# Fitting a nanobody to the strand and helices of a bacterial antitoxin

A phenylalanine sits on a strand of a bacterial addiction module antitoxin, beside helices that carry a mix of greasy and polar side chains. This surface is the target for a 124-residue nanobody.

Target sequence: MANYKLVFRQSVAKDFRPIPNKDVTRILQRIEELQENPRPVGSEKLSGQERYRVRQGVYRIIYEVADELLIVTVVKVGHRKQVYKRS

Starting nanobody: QVQLVESGGGLVQAGGSLRLSCAASGFTFSDYSMGWYRQAPGKQRELVAAIILWVREYYGDSVKGRFTISRGNAKNTVYLQMNSLSVEDTAVYYCARAYPGRFTVDSASDMDYWGQGTQVTVSS

Computed backbone of the complex, before any changes:
């Protein structure tokens, strides 16, 4: 049963722009699943804060979980190579 | 309190164009995926086009290349531009809103609210 509301940070719209349509569909399906289980098998906690990463192919989905509010906030979506981009 | 109101239907000759509008109220429009469906007499309601938030558009196979879905979030309105119309496009066209959190919207069962419909009639 879906227990969490999904919210997207405004910047995530920009993250999707370079991603091919086929991959966008798969990423969105992966994100949709977080509503029932925000810490699925393969999720990785990134810090002492409630920030997590899941993988979808070569892409990474970074999100935050507020259990007390039942909210999952998608923070960033990016290609594995883009996430490690040097400034 | 959710309302979806279609407009822009009518009679048009084959080869012509129409633009449908769906005015939405009673919810935070930008948070939802939206779709256009149609139903011809004696047929089941079928997907015409859907727009998933701000990210991607789906089209039914029979309308690809001829129809374009878009949305104006500032106007709480979703649009369907229909070009190169043929008699097979004659139907009642319905605007629909997807369930919250539903992003893979390619079936009528993914929609939780429907408009009343607008008639499109294509004459040859």

Residues are numbered sequentially along each chain, not by an antibody scheme. Every structure and every effect on binding here is computed, not measured.

That phenylalanine is the target's F8. At the start, L53 and W54 in the binder's CDR2 loop rest against it, while V55 meets target F16. In CDR3, R102 forms a salt bridge with target E32, F103 lies against target L6 and E32, and T104 touches target Q29. Each mutant is made from, and compared with, the current lead, meaning the best design so far.

## Along the helix from N21 to E32

R56Q, in CDR2, should come out behind the starting design if tested. The arginine only grazes target N21 and V24, and the glutamine mutant cannot be placed reliably, so these contacts do not explain the loss. R56 stays.

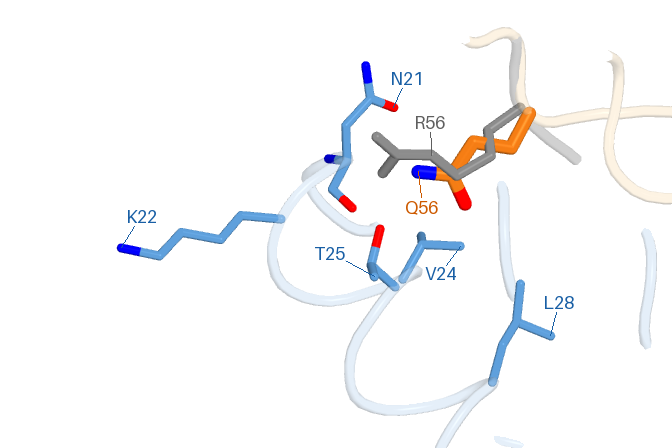
R56Q overlaid on the earlier pose, with the old side chain gray, the new one orange, and target residues including N21 and V24 blue. In every panel, a dashed line is a polar contact in that particular model; the description keeps to bonds found in a majority of the models.

For this binder, T104H is predicted to help binding. Where threonine touches only target Q29, histidine lies against T25, Q29 and E32, hydrogen bonds to the latter two, and adds a backbone hydrogen bond with E32. Its polar ring seems well suited to spanning these turns of helix. This mutant becomes the current lead.

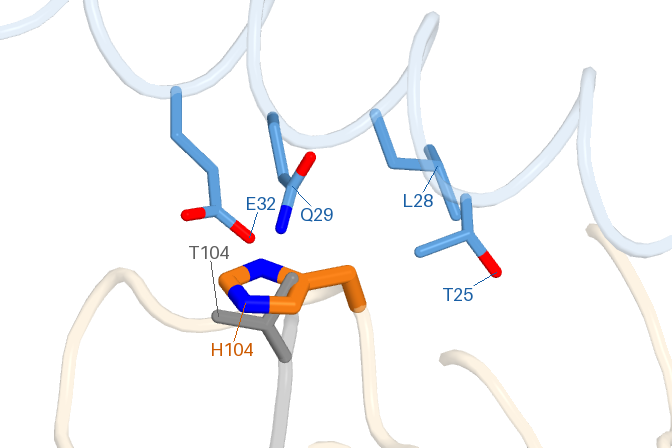
T104H beside target T25, L28, Q29 and E32.

Carrying Y58I, the binder is expected to roughly match the current lead. The CDR2 tyrosine rests on target N21 and hydrogen bonds to T25, whereas isoleucine hardly reaches N21. Elsewhere, binder I52 and H104 gain contact with target L28, while binder D31 loses a salt bridge to target K5. These changes may cancel, and the substitution is not kept.

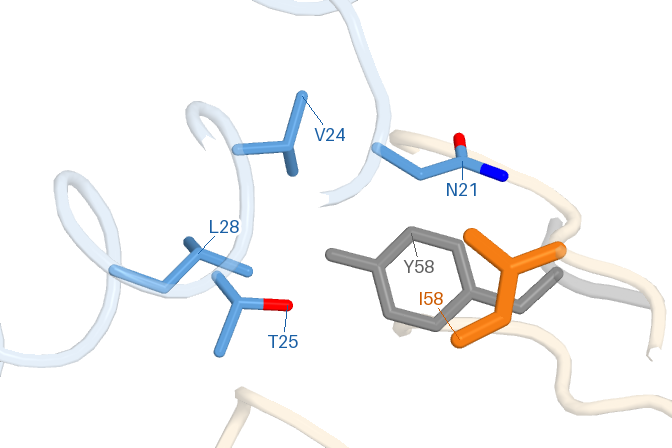
Y58I beside target N21, V24, T25 and L28.

## Around F16 and the adjoining loop

V55R sharply reduces predicted binding. Valine nestles against target F8 and F16, and the arginine mutant has no dependable modelled position. A long, charged side chain is probably a poor fit against these aromatic rings.

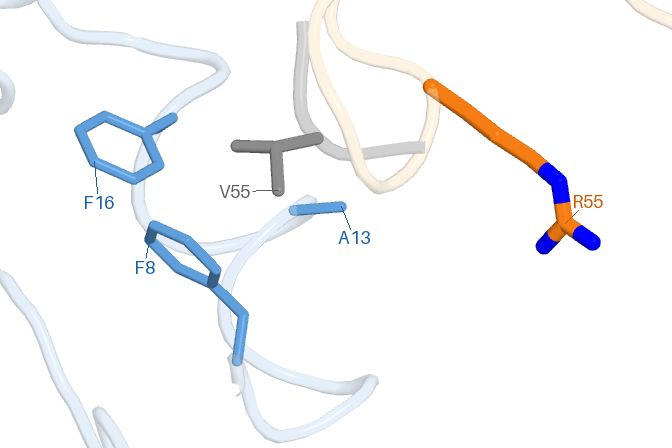
V55R overlaid on the earlier pose, near target F8, A13 and F16.

If R56L is tested, it should fall behind the current lead. In that lead, the arginine hydrogen bonds to target N21 and to the backbone of F16 and I19, and leans on V24. The mutant's placement is uncertain, but a leucine side chain cannot make such bonds.

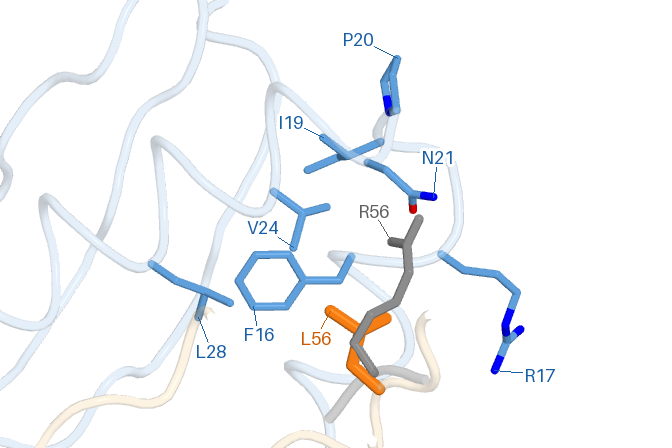
R56L overlaid on the earlier pose, near target F16, I19, N21 and V24.

## Either side of T25

Y58L is predicted to be about neutral for binding. Leucine keeps the contact with target N21 but gives up the hydrogen bond to T25, and binder I52 gains contact with target L28. That bond looks dispensable, though the current lead is unchanged.

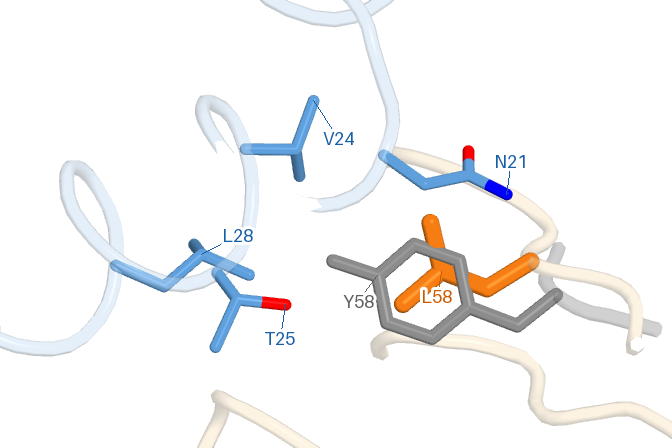
Y58L beside target N21, V24, T25 and L28.

With H104Y, the modelled interaction is weaker than the current lead's. Histidine fits against target T25, Q29 and E32, while the tyrosine mutant settles into no convincing arrangement. The larger ring may be unable to reproduce histidine's hydrogen bonds.

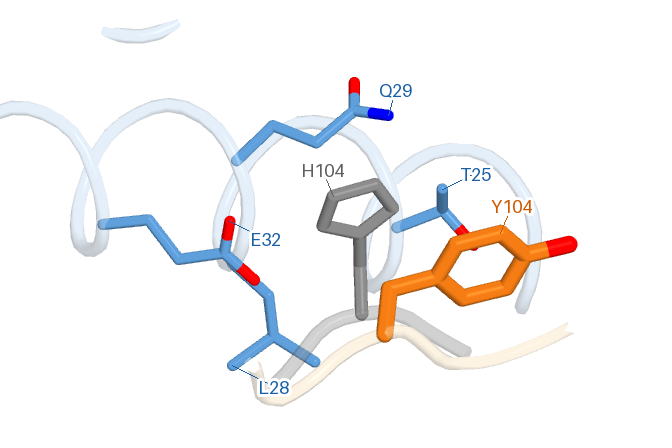
H104Y beside target T25, L28, Q29 and E32.

In this binder, Y58M boosts predicted binding. Methionine stays against target N21 without the bond to T25. Binder I52 and H104 pick up target L28, and the salt bridge from binder D31 to target K5 disappears. Y58I shows those same shifts elsewhere with no benefit, so the difference may lie in how flexible methionine fits the helix. M58 joins H104 in the current lead.

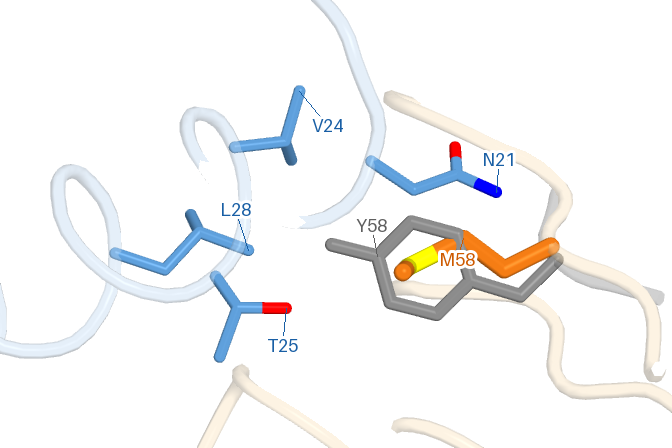
Y58M beside target N21, V24, T25 and L28.

## Between F8 and F16

V55I should come out far ahead of the current lead. Valine touches target F8, A13 and F16. Isoleucine keeps the phenylalanines, and binder M58 now also reaches target V24. The contacts change little for so large a gain, but the extra carbon plausibly fills the space by the rings more snugly. I55 is carried forward.

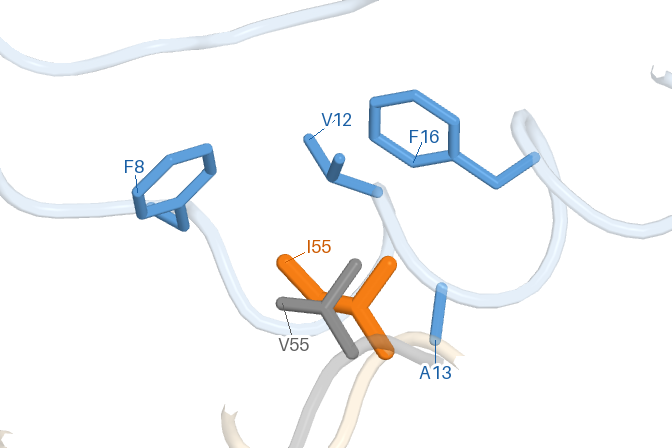
V55I beside target F8, V12, A13 and F16.

## CDR3 around E32

R102G is expected to hinder binding severely. In the current lead, the arginine only brushes target E32, so direct contact does not account for the drop, and the mutant's pose is unresolved. Glycine may loosen the loop, or the positive charge may matter near the acidic E32.

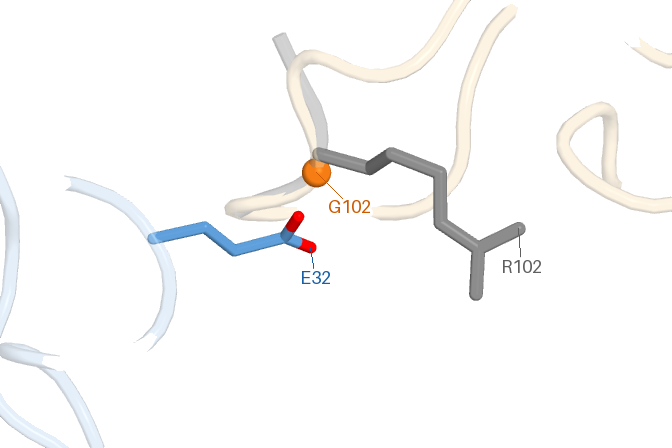
R102G beside target E32.

Carrying F103S, the binder forms a far weaker predicted interaction. Phenylalanine covers target L6 and F8 and makes a backbone hydrogen bond with E32. Serine instead bonds to the backbone of target L28, while binder M58 loses target N21 and binder H104 loses target T25 and L28. A small polar group apparently cannot replace the ring against the strand.

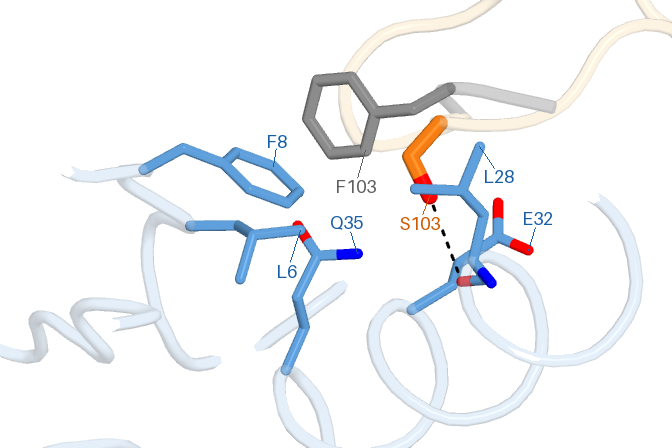
F103S beside target L6, F8, L28 and E32.

H104T, a return to the starting residue, reduces computed binding. Threonine retains contact with target T25, L28 and Q29 and the hydrogen bonds to E32, and binder F103 gains target L28. It lacks histidine's packing against E32, however, which suggests that the ring offers more than hydrogen bonding. H104 stays.

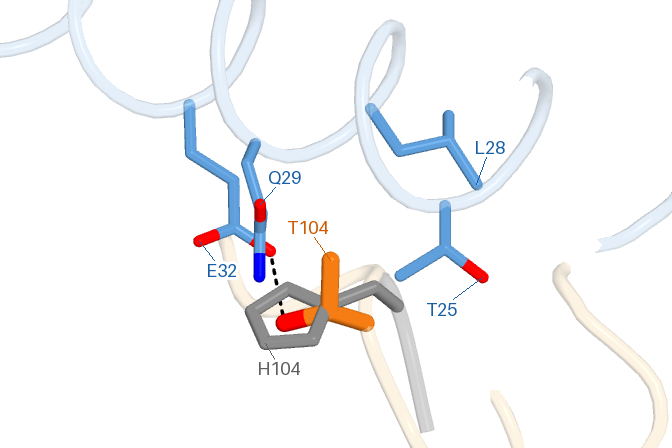
H104T beside target T25, L28, Q29 and E32.

If R102Y is tested, it should trail the current lead by a wide margin. The arginine's glancing contact with target E32 again explains little, and the mutant has no trustworthy pose. Since tiny glycine and bulky tyrosine both fare badly, charge or an influence on loop shape is a likelier reason than size alone.

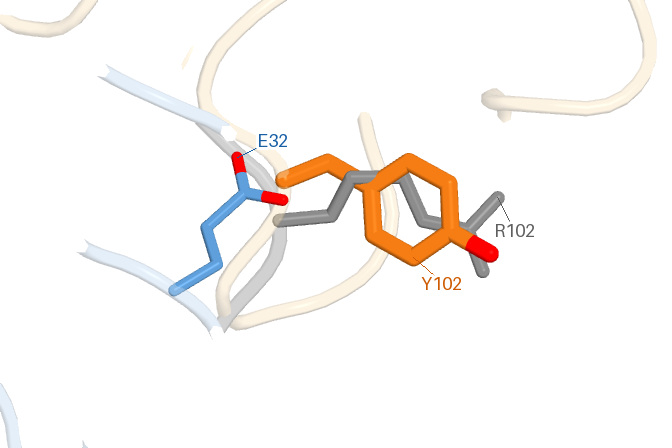
R102Y overlaid on the earlier pose, near target E32.

## CDR2 across the loop and strand

For this binder, R56F is predicted to hinder binding greatly. Phenylalanine lies against target F16 and V24 but forfeits arginine's hydrogen bonds to N21 and the backbone of F16 and I19. Binder M58 also loses target V24. This spot seems to need hydrogen bond donors more than hydrophobic bulk.

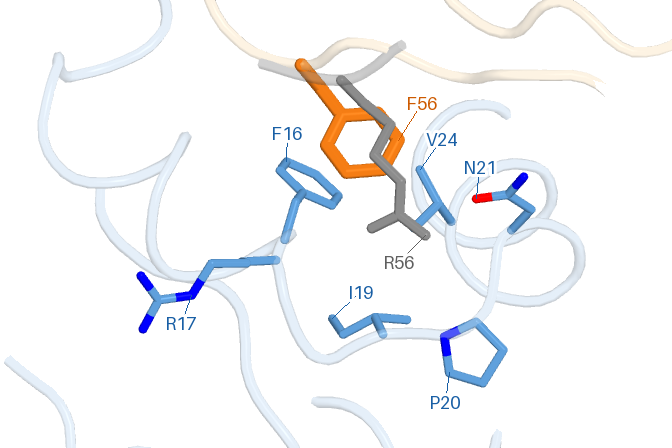
R56F beside target F16, I19, N21 and V24.

With W54E, the modelled interaction about equals the current lead's. Tryptophan rests on target F8 and Q10, while glutamate just skims A13. Tolerance of so drastic a swap suggests that the ring contributes little, though W54 is retained.

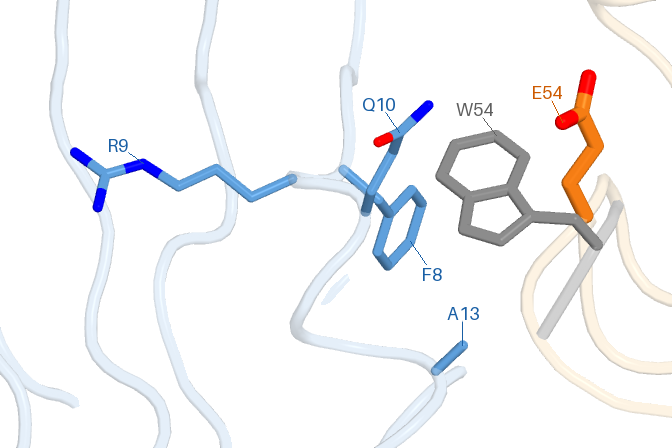
W54E beside target F8, R9, Q10 and A13.

L53I leaves predicted binding essentially unaltered. Both isomers sit against target F8, presumably offering a similar greasy surface, although binder I52 loses contact with target L28. The current lead keeps leucine.

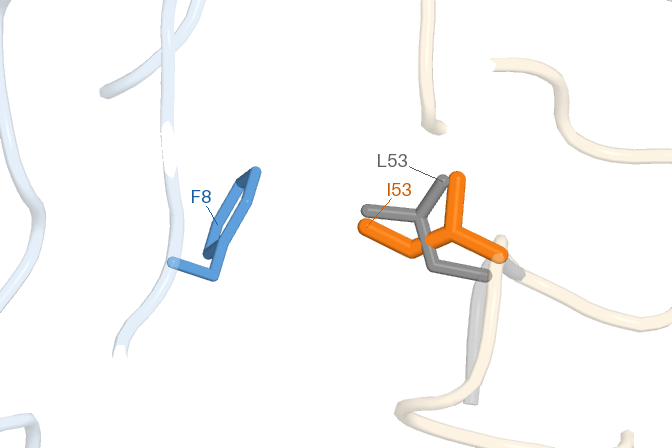
L53I beside target F8.

R56L, now made alongside I55 and M58, should come out far behind the current lead. Leucine touches target F16 and V24 but makes none of arginine's hydrogen bonds. Binder F103 gains target E32, while binder I52 and M58 lose target L28 and V24, respectively. As with R56F, packing appears to be a poor trade for polar contacts.

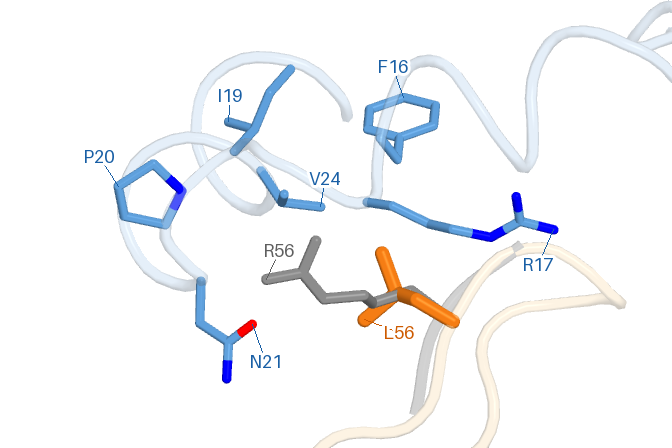
R56L beside target F16, I19, N21 and V24.

I55G is expected to hinder binding heavily. It removes the side chain that meets target F8 and F16, and leaves the binder's position uncertain. Together with valine and arginine at this position, it points to a need for a well-sized hydrophobic group.

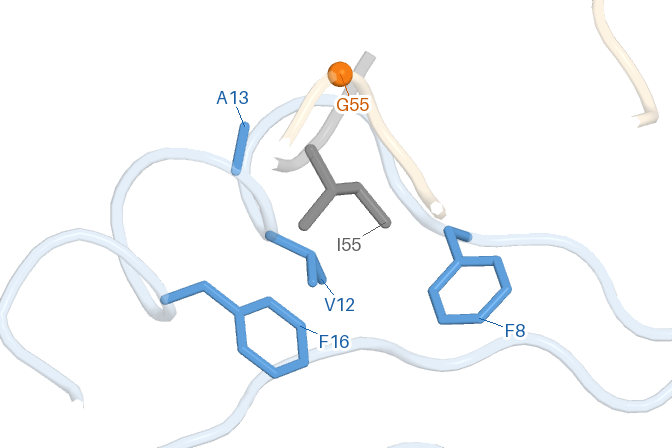
I55G overlaid on the earlier pose, near target F8, V12, A13 and F16.

Carrying L53K, the binder is predicted to hold the target more weakly than the current lead does. Lysine still touches target F8, as leucine does, but its charge may be unwelcome by this nonpolar surface. L53 stays.

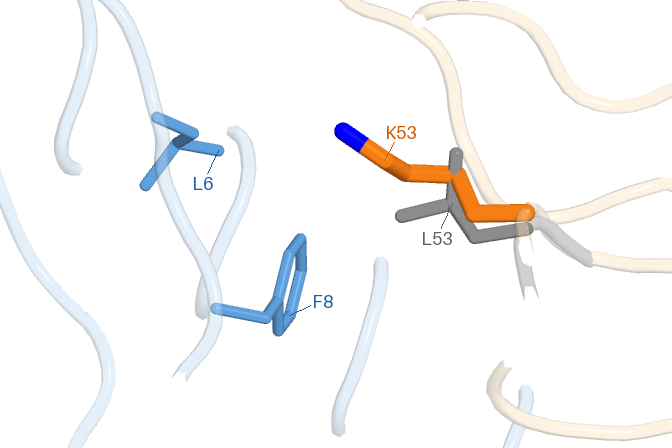
L53K beside target L6 and F8.

## The whole interface

The best design of the series is V55I/Y58M/T104H. It is predicted to bind far better than the start, and its interface is modelled with confidence.

Final nanobody: QVQLVESGGGLVQAGGSLRLSCAASGFTFSDYSMGWYRQAPGKQRELVAAIILWIREMYGDSVKGRFTISRGNAKNTVYLQMNSLSVEDTAVYYCARAYPGRFHVDSASDMDYWGQGTQVTVSS

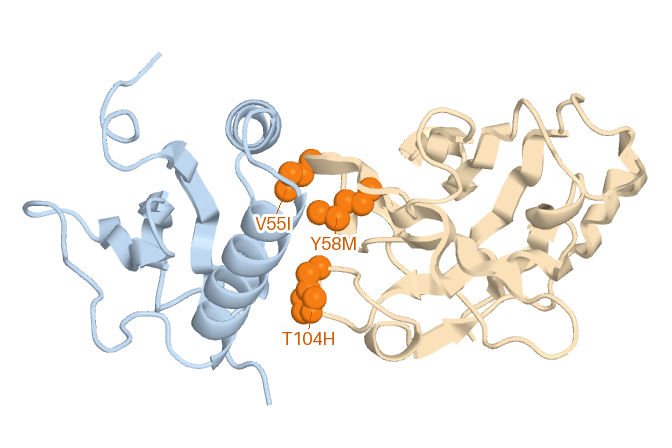
The final complex, with the target pale blue, the binder pale orange, and side chains that differ from the start as orange spheres.

The predictions favor a hydrophobic center flanked by hydrogen bonds. At the center, binder position 55 does best with isoleucine against target F8 and F16, and binder F103 covers target L6 and F8. Next to them, binder position 53 accepts leucine or isoleucine.

On one flank, binder R56 reaches target N21 and the backbone of F16 and I19. Even polar glutamine falls short, so length and charge probably both count. On the other flank, histidine at binder position 104 suits the target helix from T25 to E32 better than threonine or tyrosine. Arginine is also favored at binder position 102, despite little direct contact. Positions 54 and 58 on the binder are more forgiving, with methionine preferred at 58.

The predictions argue against glycine or arginine at binder position 55, hydrophobic replacements at 56, glycine or tyrosine at 102, serine at 103 and lysine at 53.